A glutamine in a surface loop sits at the centre of this binding site, between a helix that presents a methionine and strands that present a leucine and a tyrosine. The target is a thioredoxin family protein from Deinococcus, and the binder is a 66-residue minibinder with three helices. All structures and binding outcomes here are computer predictions, not measurements.

Target sequence: MRDQVRHLTDHDFDTAVQSGKWVVHFTSNNCPPCKAVKAIMAQLSGELPELSFGELNANDNLKTVMVQQVGGYPTVILYANGRPVDLLYGSKSASIYREKAQALAARG

Starting binder: MKEREKIRIFKKAYSPGGKENLSEAIKNFKIQLKASEKYPDDPDLKKARKVAEELLKELEKELAAQ

Predicted complex (target, then binder):
């Protein structure tokens, strides 16, 4: 398969992230920097198959965006068993996302 | 997750980058609050609105301090 980024919605977000190690990209329709982050998430999903990668569009999923307190786009939140353990606001370099994702993967 | 812990995490995320980042986050939370008026009786959104209002106060306080 080409990439392993799952499209999450208000209907499946909680169930999906409640277990395991998740990297979730919160994006929106009018967000040019989100395109770069989407490409990075797709690449990392191939590099780190032990992690689950998700993407959620804020324009269609207000409930999750508000419950997770996402205040801007792009935002990447890292989850361990449903608990947010890191939050990256704004477009970051691929090396920063890789470093944080590798740290998540290494957690016991 | 306790509401205070969420506020700390998100405040830390939006504070670097100075006044422009804080202003953008404040604007986005206000947009979210307005959009949520569509669902006034959803219990999850009622709770989320309260947390967002508290977070907004903290972000505005931080913006004024910079």
């Amino acid at each position: 398969m080409r990439d392993q980024v799952r499209h999450l919605t208000d209907h499946d977000f909680d169930t999906a992230v409640q277990s395991g190690k998740w990297v979730v990209h919160f994006t929106s329709n009018n967000c040019p920097p989100c395109k770069a982050v989407k490409a990075i998430m797709a690449q990392l999903s191939g590099e780190l198959p032990e992690l689950s990668f998700g993407e959620l569009n804020a324009n269609d999923n207000l409930k999750t965006v508000m419950v997770q307190q996402v205040g801007g786009y792009p935002t990447v939140i890292l989850y361990a068993n449903g608990r947010p353990v890191d939050l990256l606001y704004g477009s970051k370099s691929a090396s920063i996302y890789r470093e944080k994702a590798q740290a998540l993967a290494a957690r016991g | 997750m306790k509401e205070r812990e969420k506020i700390r995490i998100f405040k830390k995320a939006y504070s670097p980058g100075g006044k422009e980042n804080l202003s953008e986050a404040i604007k986005n939370f206000k947009i979210q609050l307005k959009a949520s008026e569509k669902y006034p009786d959803d219990p999850d959104l009622k709770k989320a609105r309260k947390v967002a209002e508290e977070l907004l106060k903290e972000l505005e306080k931080e913006l004024a301090a910079q």

The binder's first helix faces the target's L87 and central Q69. Its second runs past Y89, G71 and M66, and its third meets K63, V67 and Q69. The starting design is the first lead, and each mutant is made from the current lead and compared with it.

## Mutant 1: positions 21 and 46

Changing N to D at position 21 and K to A at position 46 leaves predicted binding unchanged. In helix 2, D21 rests against the target's Y89 as the similarly shaped N21 does. Position 46, in helix 3, has no stable target contact with either residue. Neither mutation is kept.

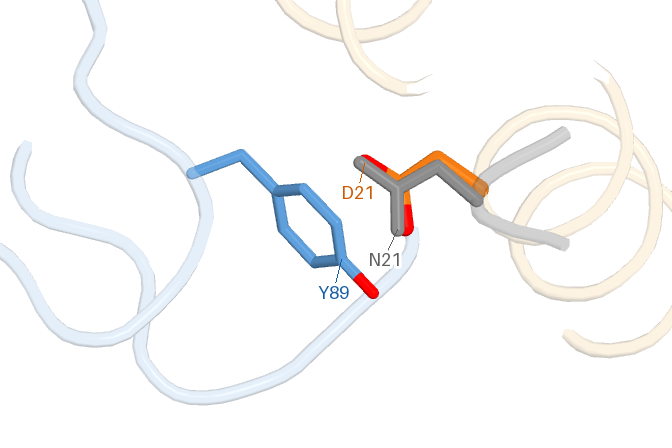
N to D at position 21 beside the target's Y89, with the old side chain gray, the new one orange and target residues blue. In every panel, a dashed line is a polar contact in that particular model; a bond that most other predictions lack is treated as absent in the text.

## Mutant 2: positions 14 and 29

Y to F at position 14, with F to I at position 29, is predicted to be tolerated. Without its hydroxyl, residue 14 still lies against the target's Y89 but loses its hydrogen bond to the G71 backbone. I29 gives up the ring's contacts with Q69, V70 and G71. The contacts do not explain why these losses cost so little. The lead stays.

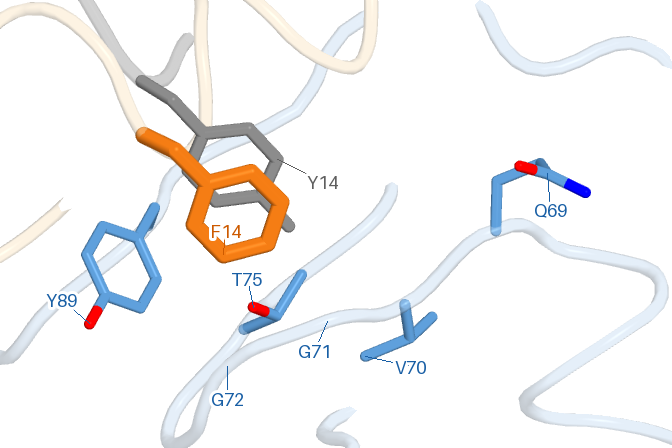
Y to F at position 14, with target residues including Q69, G71 and Y89.

## Mutant 3: positions 36 and 48

With S to L at position 36 and A to L at position 48, the binder is predicted to bind more weakly, and its placement becomes uncertain. In the lead, both small residues touch the target's M66, while A48 also meets V67 and hydrogen bonds through its backbone to Q69. Leucine may be too bulky at one or both sites.

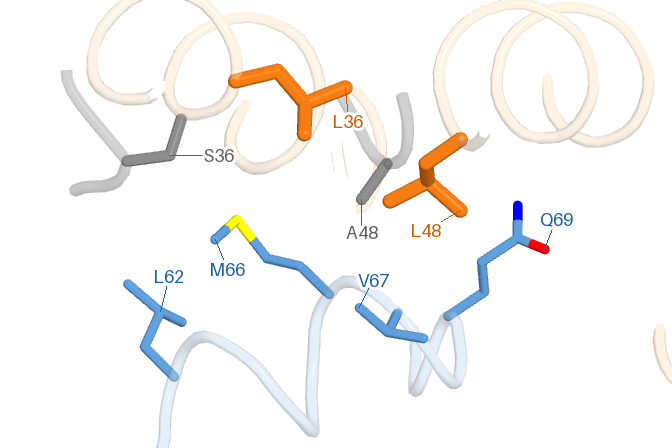
S to L at position 36 and A to L at position 48, near the target's L62, M66, V67 and Q69.

## Mutant 4: positions 45 and 48

L to P at position 45, combined with A to L at position 48, is predicted to be severely damaging. No reliable binding arrangement emerges. The original L45 lies against the target's K63 and M66. Proline offers less nonpolar surface and lacks the backbone NH that a helix uses, so it may disturb helix 3, adding to any crowding at position 48.

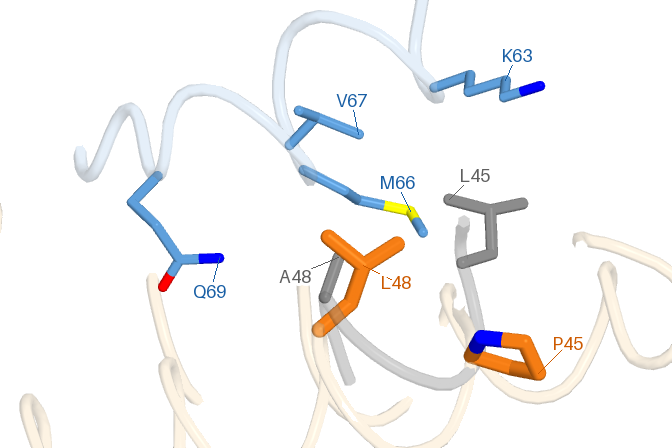
L to P at position 45 and A to L at position 48, near the target's K63, M66, V67 and Q69.

## Mutant 5: positions 10 and 45

Predicted binding is reduced by F to V at position 10 and L to E at position 45, and the modelled complex is unreliable. In the lead, F10 reaches from helix 1 to the target's Q68, Q69, I77 and L87. Valine has less reach, while glutamate puts a charge where leucine covers M66. Either could be responsible.

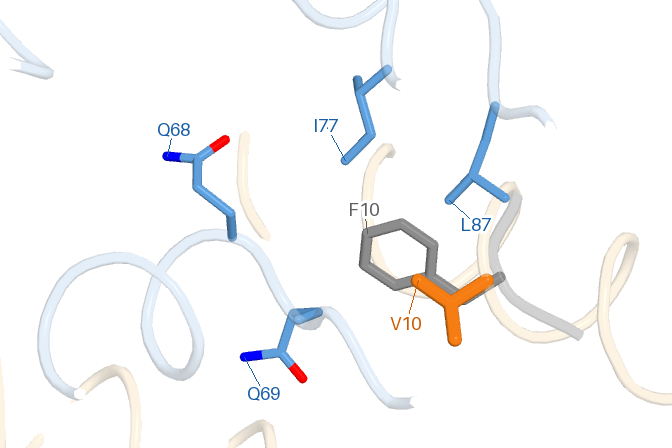
F to V at position 10, with the target's Q68, Q69, I77 and L87.

## Mutant 6: positions 10 and 29

Two mutations, F to N at position 10 and F to N at position 29, make little difference to predicted binding. N10 trades broad packing for a hydrogen bond to the backbone of the target's Q69, and N29 only grazes G71. The new bond may offset some lost packing. Since the F10 ring is dispensable here, suspicion in mutant 5 shifts toward E45. The lead is retained.

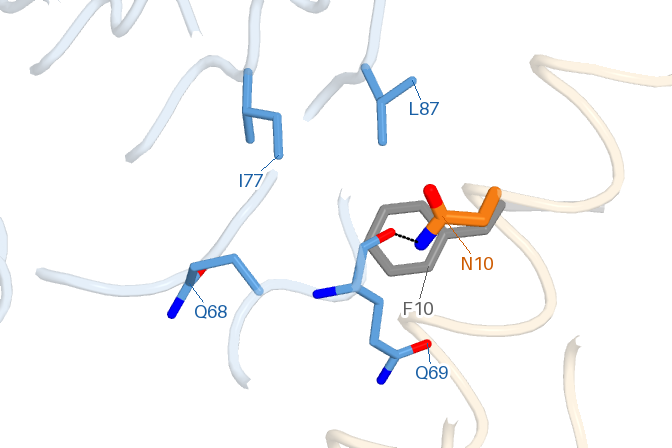
F to N at position 10, with the target's Q68, Q69, I77 and L87.

## Mutant 7: positions 14 and 48

Pairing Y to F at position 14 with A to R at position 48 is predicted to be damaging. The binder cannot be placed with confidence. F14 was tolerated in mutant 2, so the likelier cause is the long, charged arginine, replacing a methyl group that sits against the target's M66 and V67.

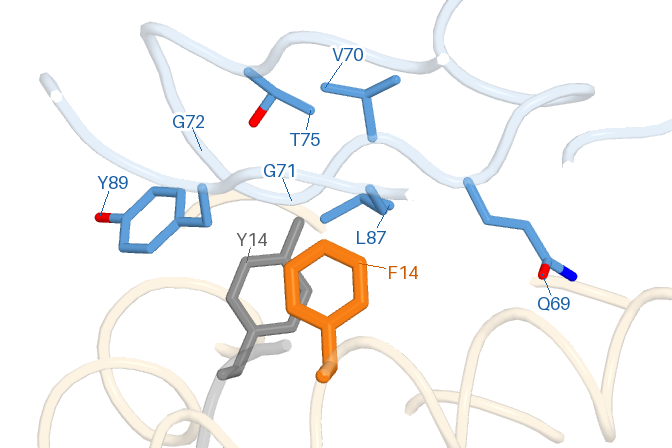
Y to F at position 14, with target residues including G71, L87 and Y89.

## Mutant 8: positions 35 and 36

Predicted binding is improved by A to V at position 35 and S to N at position 36. In helix 2, A35 touches the target's L62, whereas V35 settles against M66, and N36 keeps the serine's contact with that methionine. Elsewhere, the binder's I9 gains contact with D86 and A48 leaves M66. Slightly larger side chains may enclose the flexible methionine better, though neither mutation is tested alone. This becomes the current lead.

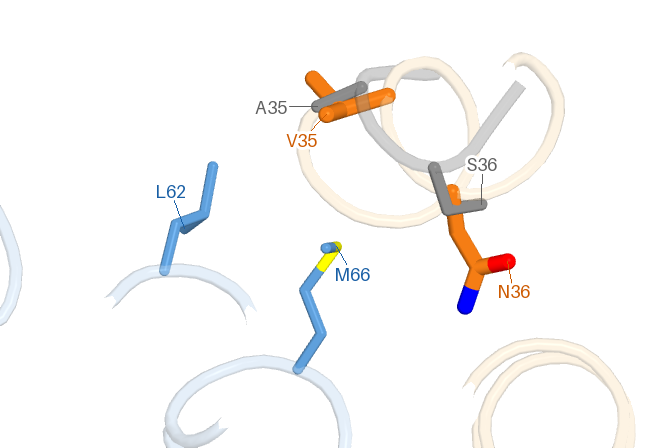
A to V at position 35 and S to N at position 36 beside the target's L62 and M66, with the old binder laid onto the new pose.

## Mutant 9: positions 45 and 48

After L to M at position 45 and A to P at position 48, the binder is predicted to bind much more weakly. Yet M45 still meets the target's K63 and M66, and P48 keeps both the V67 contact and the backbone bond to Q69. These contacts do not account for the drop; proline may strain helix 3.

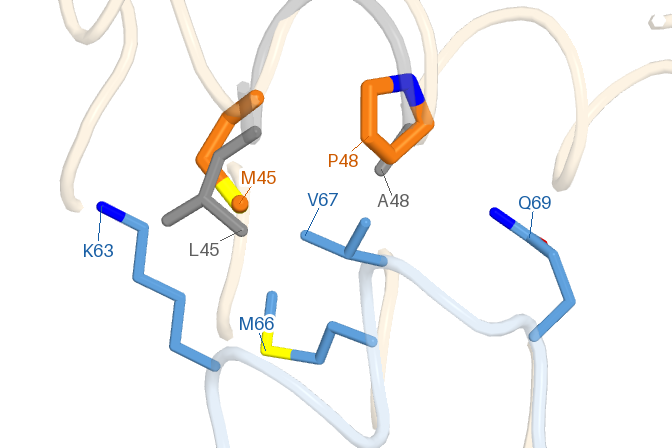
L to M at position 45 and A to P at position 48, with the target's K63, M66, V67 and Q69.

## Mutant 10: positions 48 and 55

A to D at position 48 and L to N at position 55 greatly reduce predicted binding, leaving no dependable model of the complex. Aspartate would press a charge against the target's nonpolar V67. L55 only brushes Q69, but its replacement could loosen the binder's own fold.

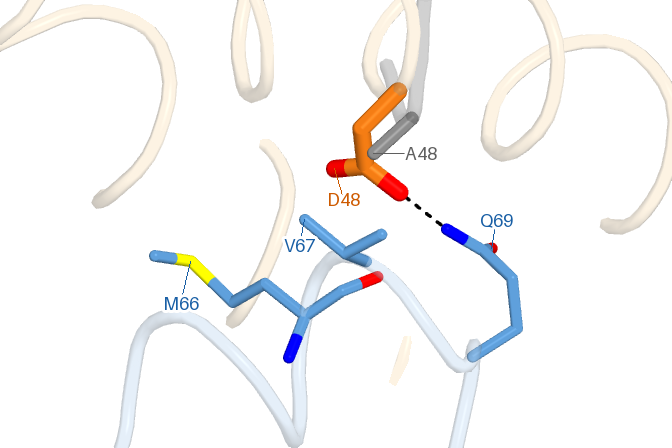
A to D at position 48, near the target's M66, V67 and Q69.

## Mutant 11: positions 9 and 52

The combination of I to N at position 9 and A to L at position 52 is predicted to be damaging. I9, in helix 1, rests on the target's V85 and D86, while N9 merely skims that strand. L52 and the binder's L55 both gain contact with Q69, so lost nonpolar coverage of the strand is a plausible cause.

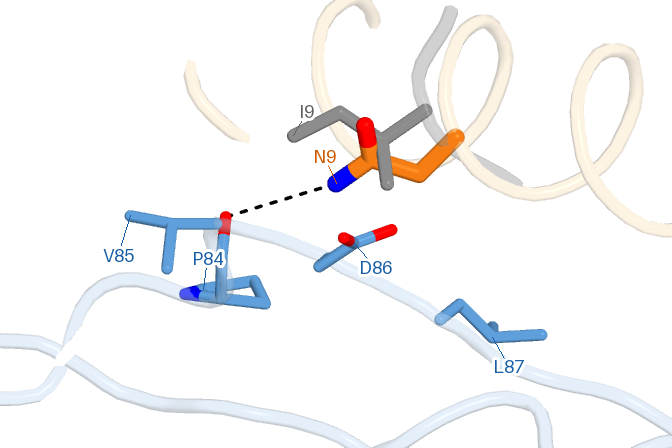
I to N at position 9, beside the target's P84, V85, D86 and L87.

## Mutant 12: positions 2 and 32

Predicted binding holds steady with K to G at position 2 and Q to E at position 32. K2, near the chain's start, has only a faint contact with the target's R83 to lose. In helix 2, E32 forfeits the glutamine's packing against M66 and its hydrogen bond to the V70 backbone, suggesting that neither is essential. The mutations are not carried forward.

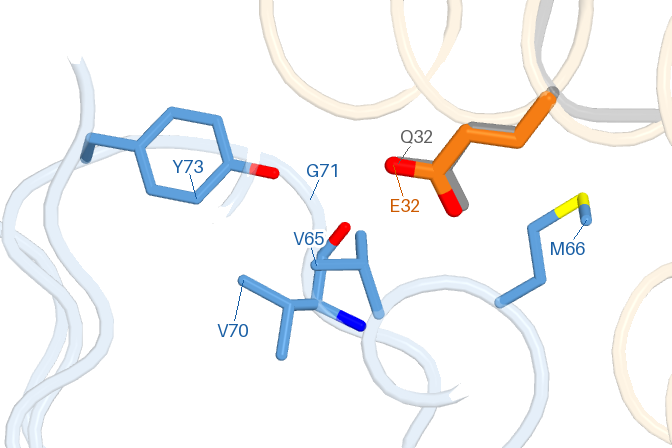
Q to E at position 32, with the target's V65, M66, V70, G71 and Y73.

## Mutant 13: positions 9 and 51

I to F at position 9, together with V to I at position 51, is predicted to be strongly advantageous. F9 spreads across the target's P84, V85, D86 and L87, where isoleucine reaches only the middle two. I51 keeps the valine's contact with Q69. The binder's M1 also gains contact with P84, Y14 with L87, and N21 a backbone hydrogen bond to Y89. A broad ring plausibly suits this strand, consistent with mutant 11, although I51 may contribute. This is now the current lead.

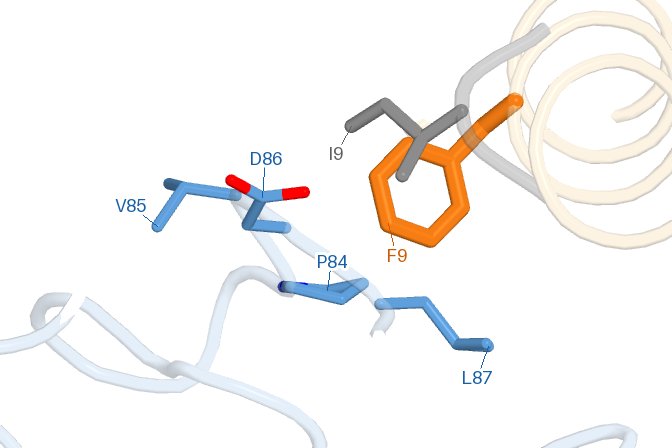
I to F at position 9, beside the target's P84, V85, D86 and L87.

## Mutant 14: positions 28 and 29

With N to Q at position 28 and F to H at position 29, predicted binding is reduced. Q28 still touches the target's G71 but loses the hydrogen bond to its backbone, and H29 loses V70. Binder contacts with L87 and Y89 also disappear, hinting at a shift along the interface.

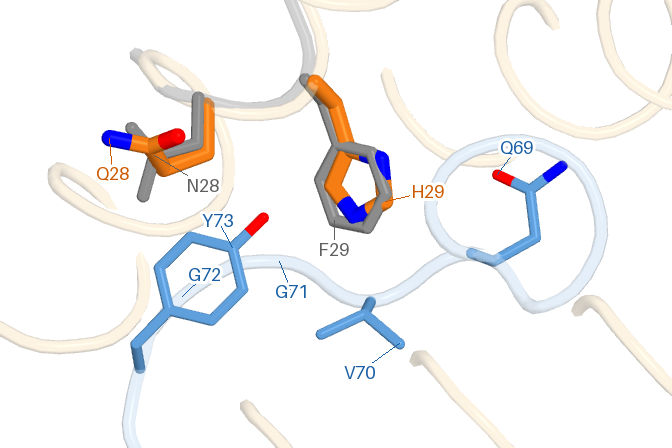
N to Q at position 28 and F to H at position 29, beside the target's loop from Q69 to Y73.

## Mutant 15: positions 28 and 52

N to Q at position 28 and A to T at position 52 are predicted to be tolerated. Q28 again lacks the bond to the target's G71, while T52 adds one to Q69. Unless that gain masks a cost, H29 is the likelier problem in mutant 14. The current lead stands.

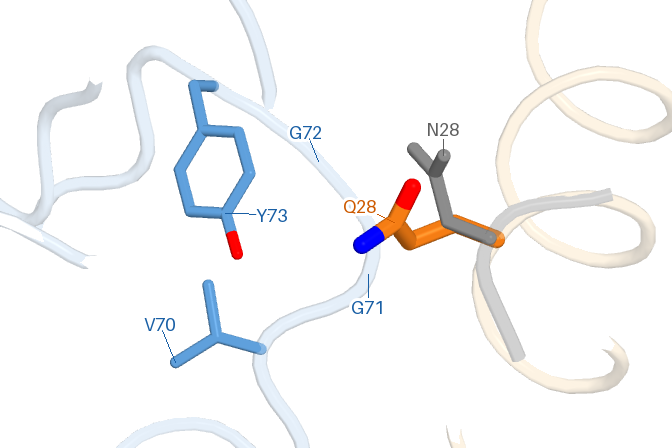
N to Q at position 28, with the target's V70, G71, G72 and Y73.

## Mutant 16: positions 13 and 29

A to M at position 13, alongside F to H at position 29, sharply reduces predicted binding. M13 touches the target's L87 as alanine does, but may crowd it. H29 again loses V70, and contacts with L87 and Y89 fall away elsewhere. Earlier leads tolerated I29 and N29 in other pairings, so neither lost packing nor polarity alone explains histidine's showing.

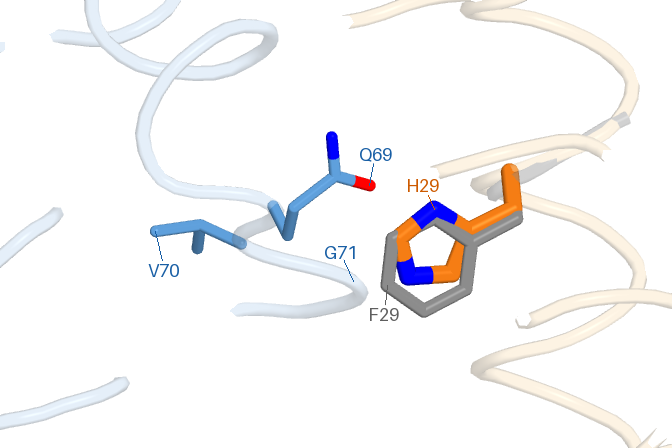
F to H at position 29, with the target's Q69, V70 and G71.

## Mutant 17: positions 21 and 24

Predicted binding is unaffected by N to D at position 21 and E to R at position 24. D21 preserves the backbone hydrogen bond to the target's Y89, and residue 24 scarcely reaches G71 or Y89 with either charge. This edge of helix 2 appears permissive. Neither mutation is adopted.

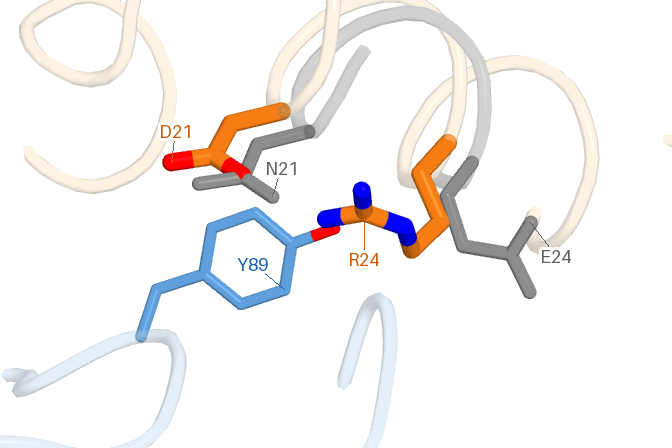
N to D at position 21 and E to R at position 24, beside the target's Y89.

## Mutant 18: positions 32 and 52

Introducing Q to H at position 32 and A to P at position 52 is predicted to be highly damaging. H32 stays against the target's M66 but loses the V70 bond, a loss tolerated in mutant 12. P52 touches Q69, yet the binder's A48 loses its backbone bond to that residue. Distortion of helix 3 by proline is the likelier explanation.

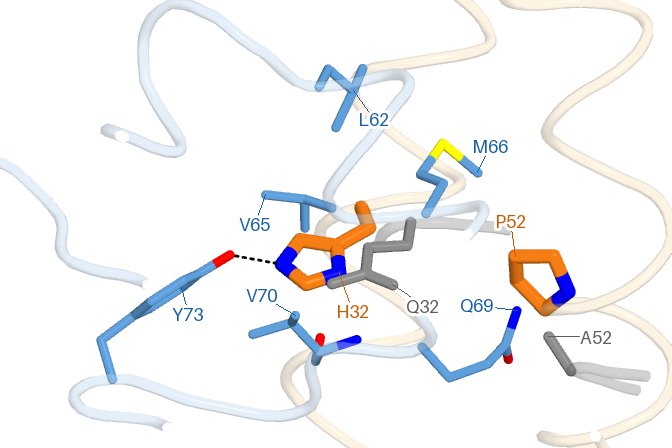
Q to H at position 32 and A to P at position 52, with target residues including M66, Q69 and V70.

## The resulting design

Mutant 13 is the best design overall, carrying F9, V35, N36 and I51. It is predicted to bind much more tightly than the starting binder, with a confidently modelled interface.

Final binder: MKEREKIRFFKKAYSPGGKENLSEAIKNFKIQLKVNEKYPDDPDLKKARKIAEELLKELEKELAAQ

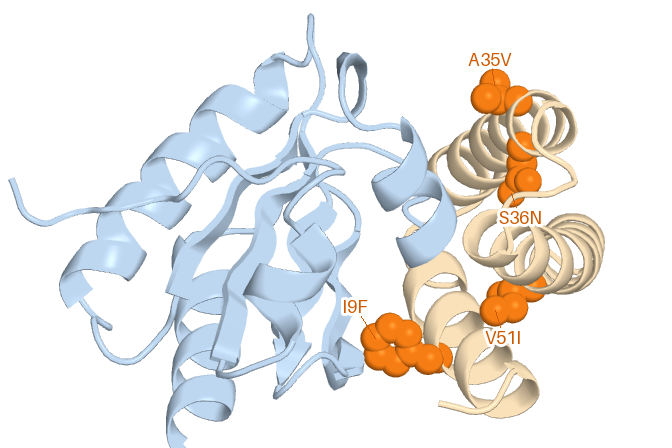
The whole final complex, with the target pale blue, the binder pale orange and side chains that differ from the start as orange spheres.

The mutations all come in pairs, so individual preferences remain inferences. The predictions favor a broad aromatic side chain at binder position 9, covering the target's strand from P84 to L87, with alanine retained at position 13. Around the target's M66, they favor medium-sized V35 and N36 with nonpolar L45, next to salt bridges from the binder's D42 and D44 to the target's K63. The central loop is held by the binder's F10, Y14, N28, F29, Q32 and I51, though several of these accept substitutes. Binder positions 21, 24 and 46 tolerate changes of charge.

Above all, the predictions favor keeping alanine at position 48, close against the target's V67 and Q69: every mutant with a bulky, charged or proline residue there is predicted to bind more weakly. They also argue against proline in helix 3, glutamate at position 45, asparagine at position 9 and histidine at position 29.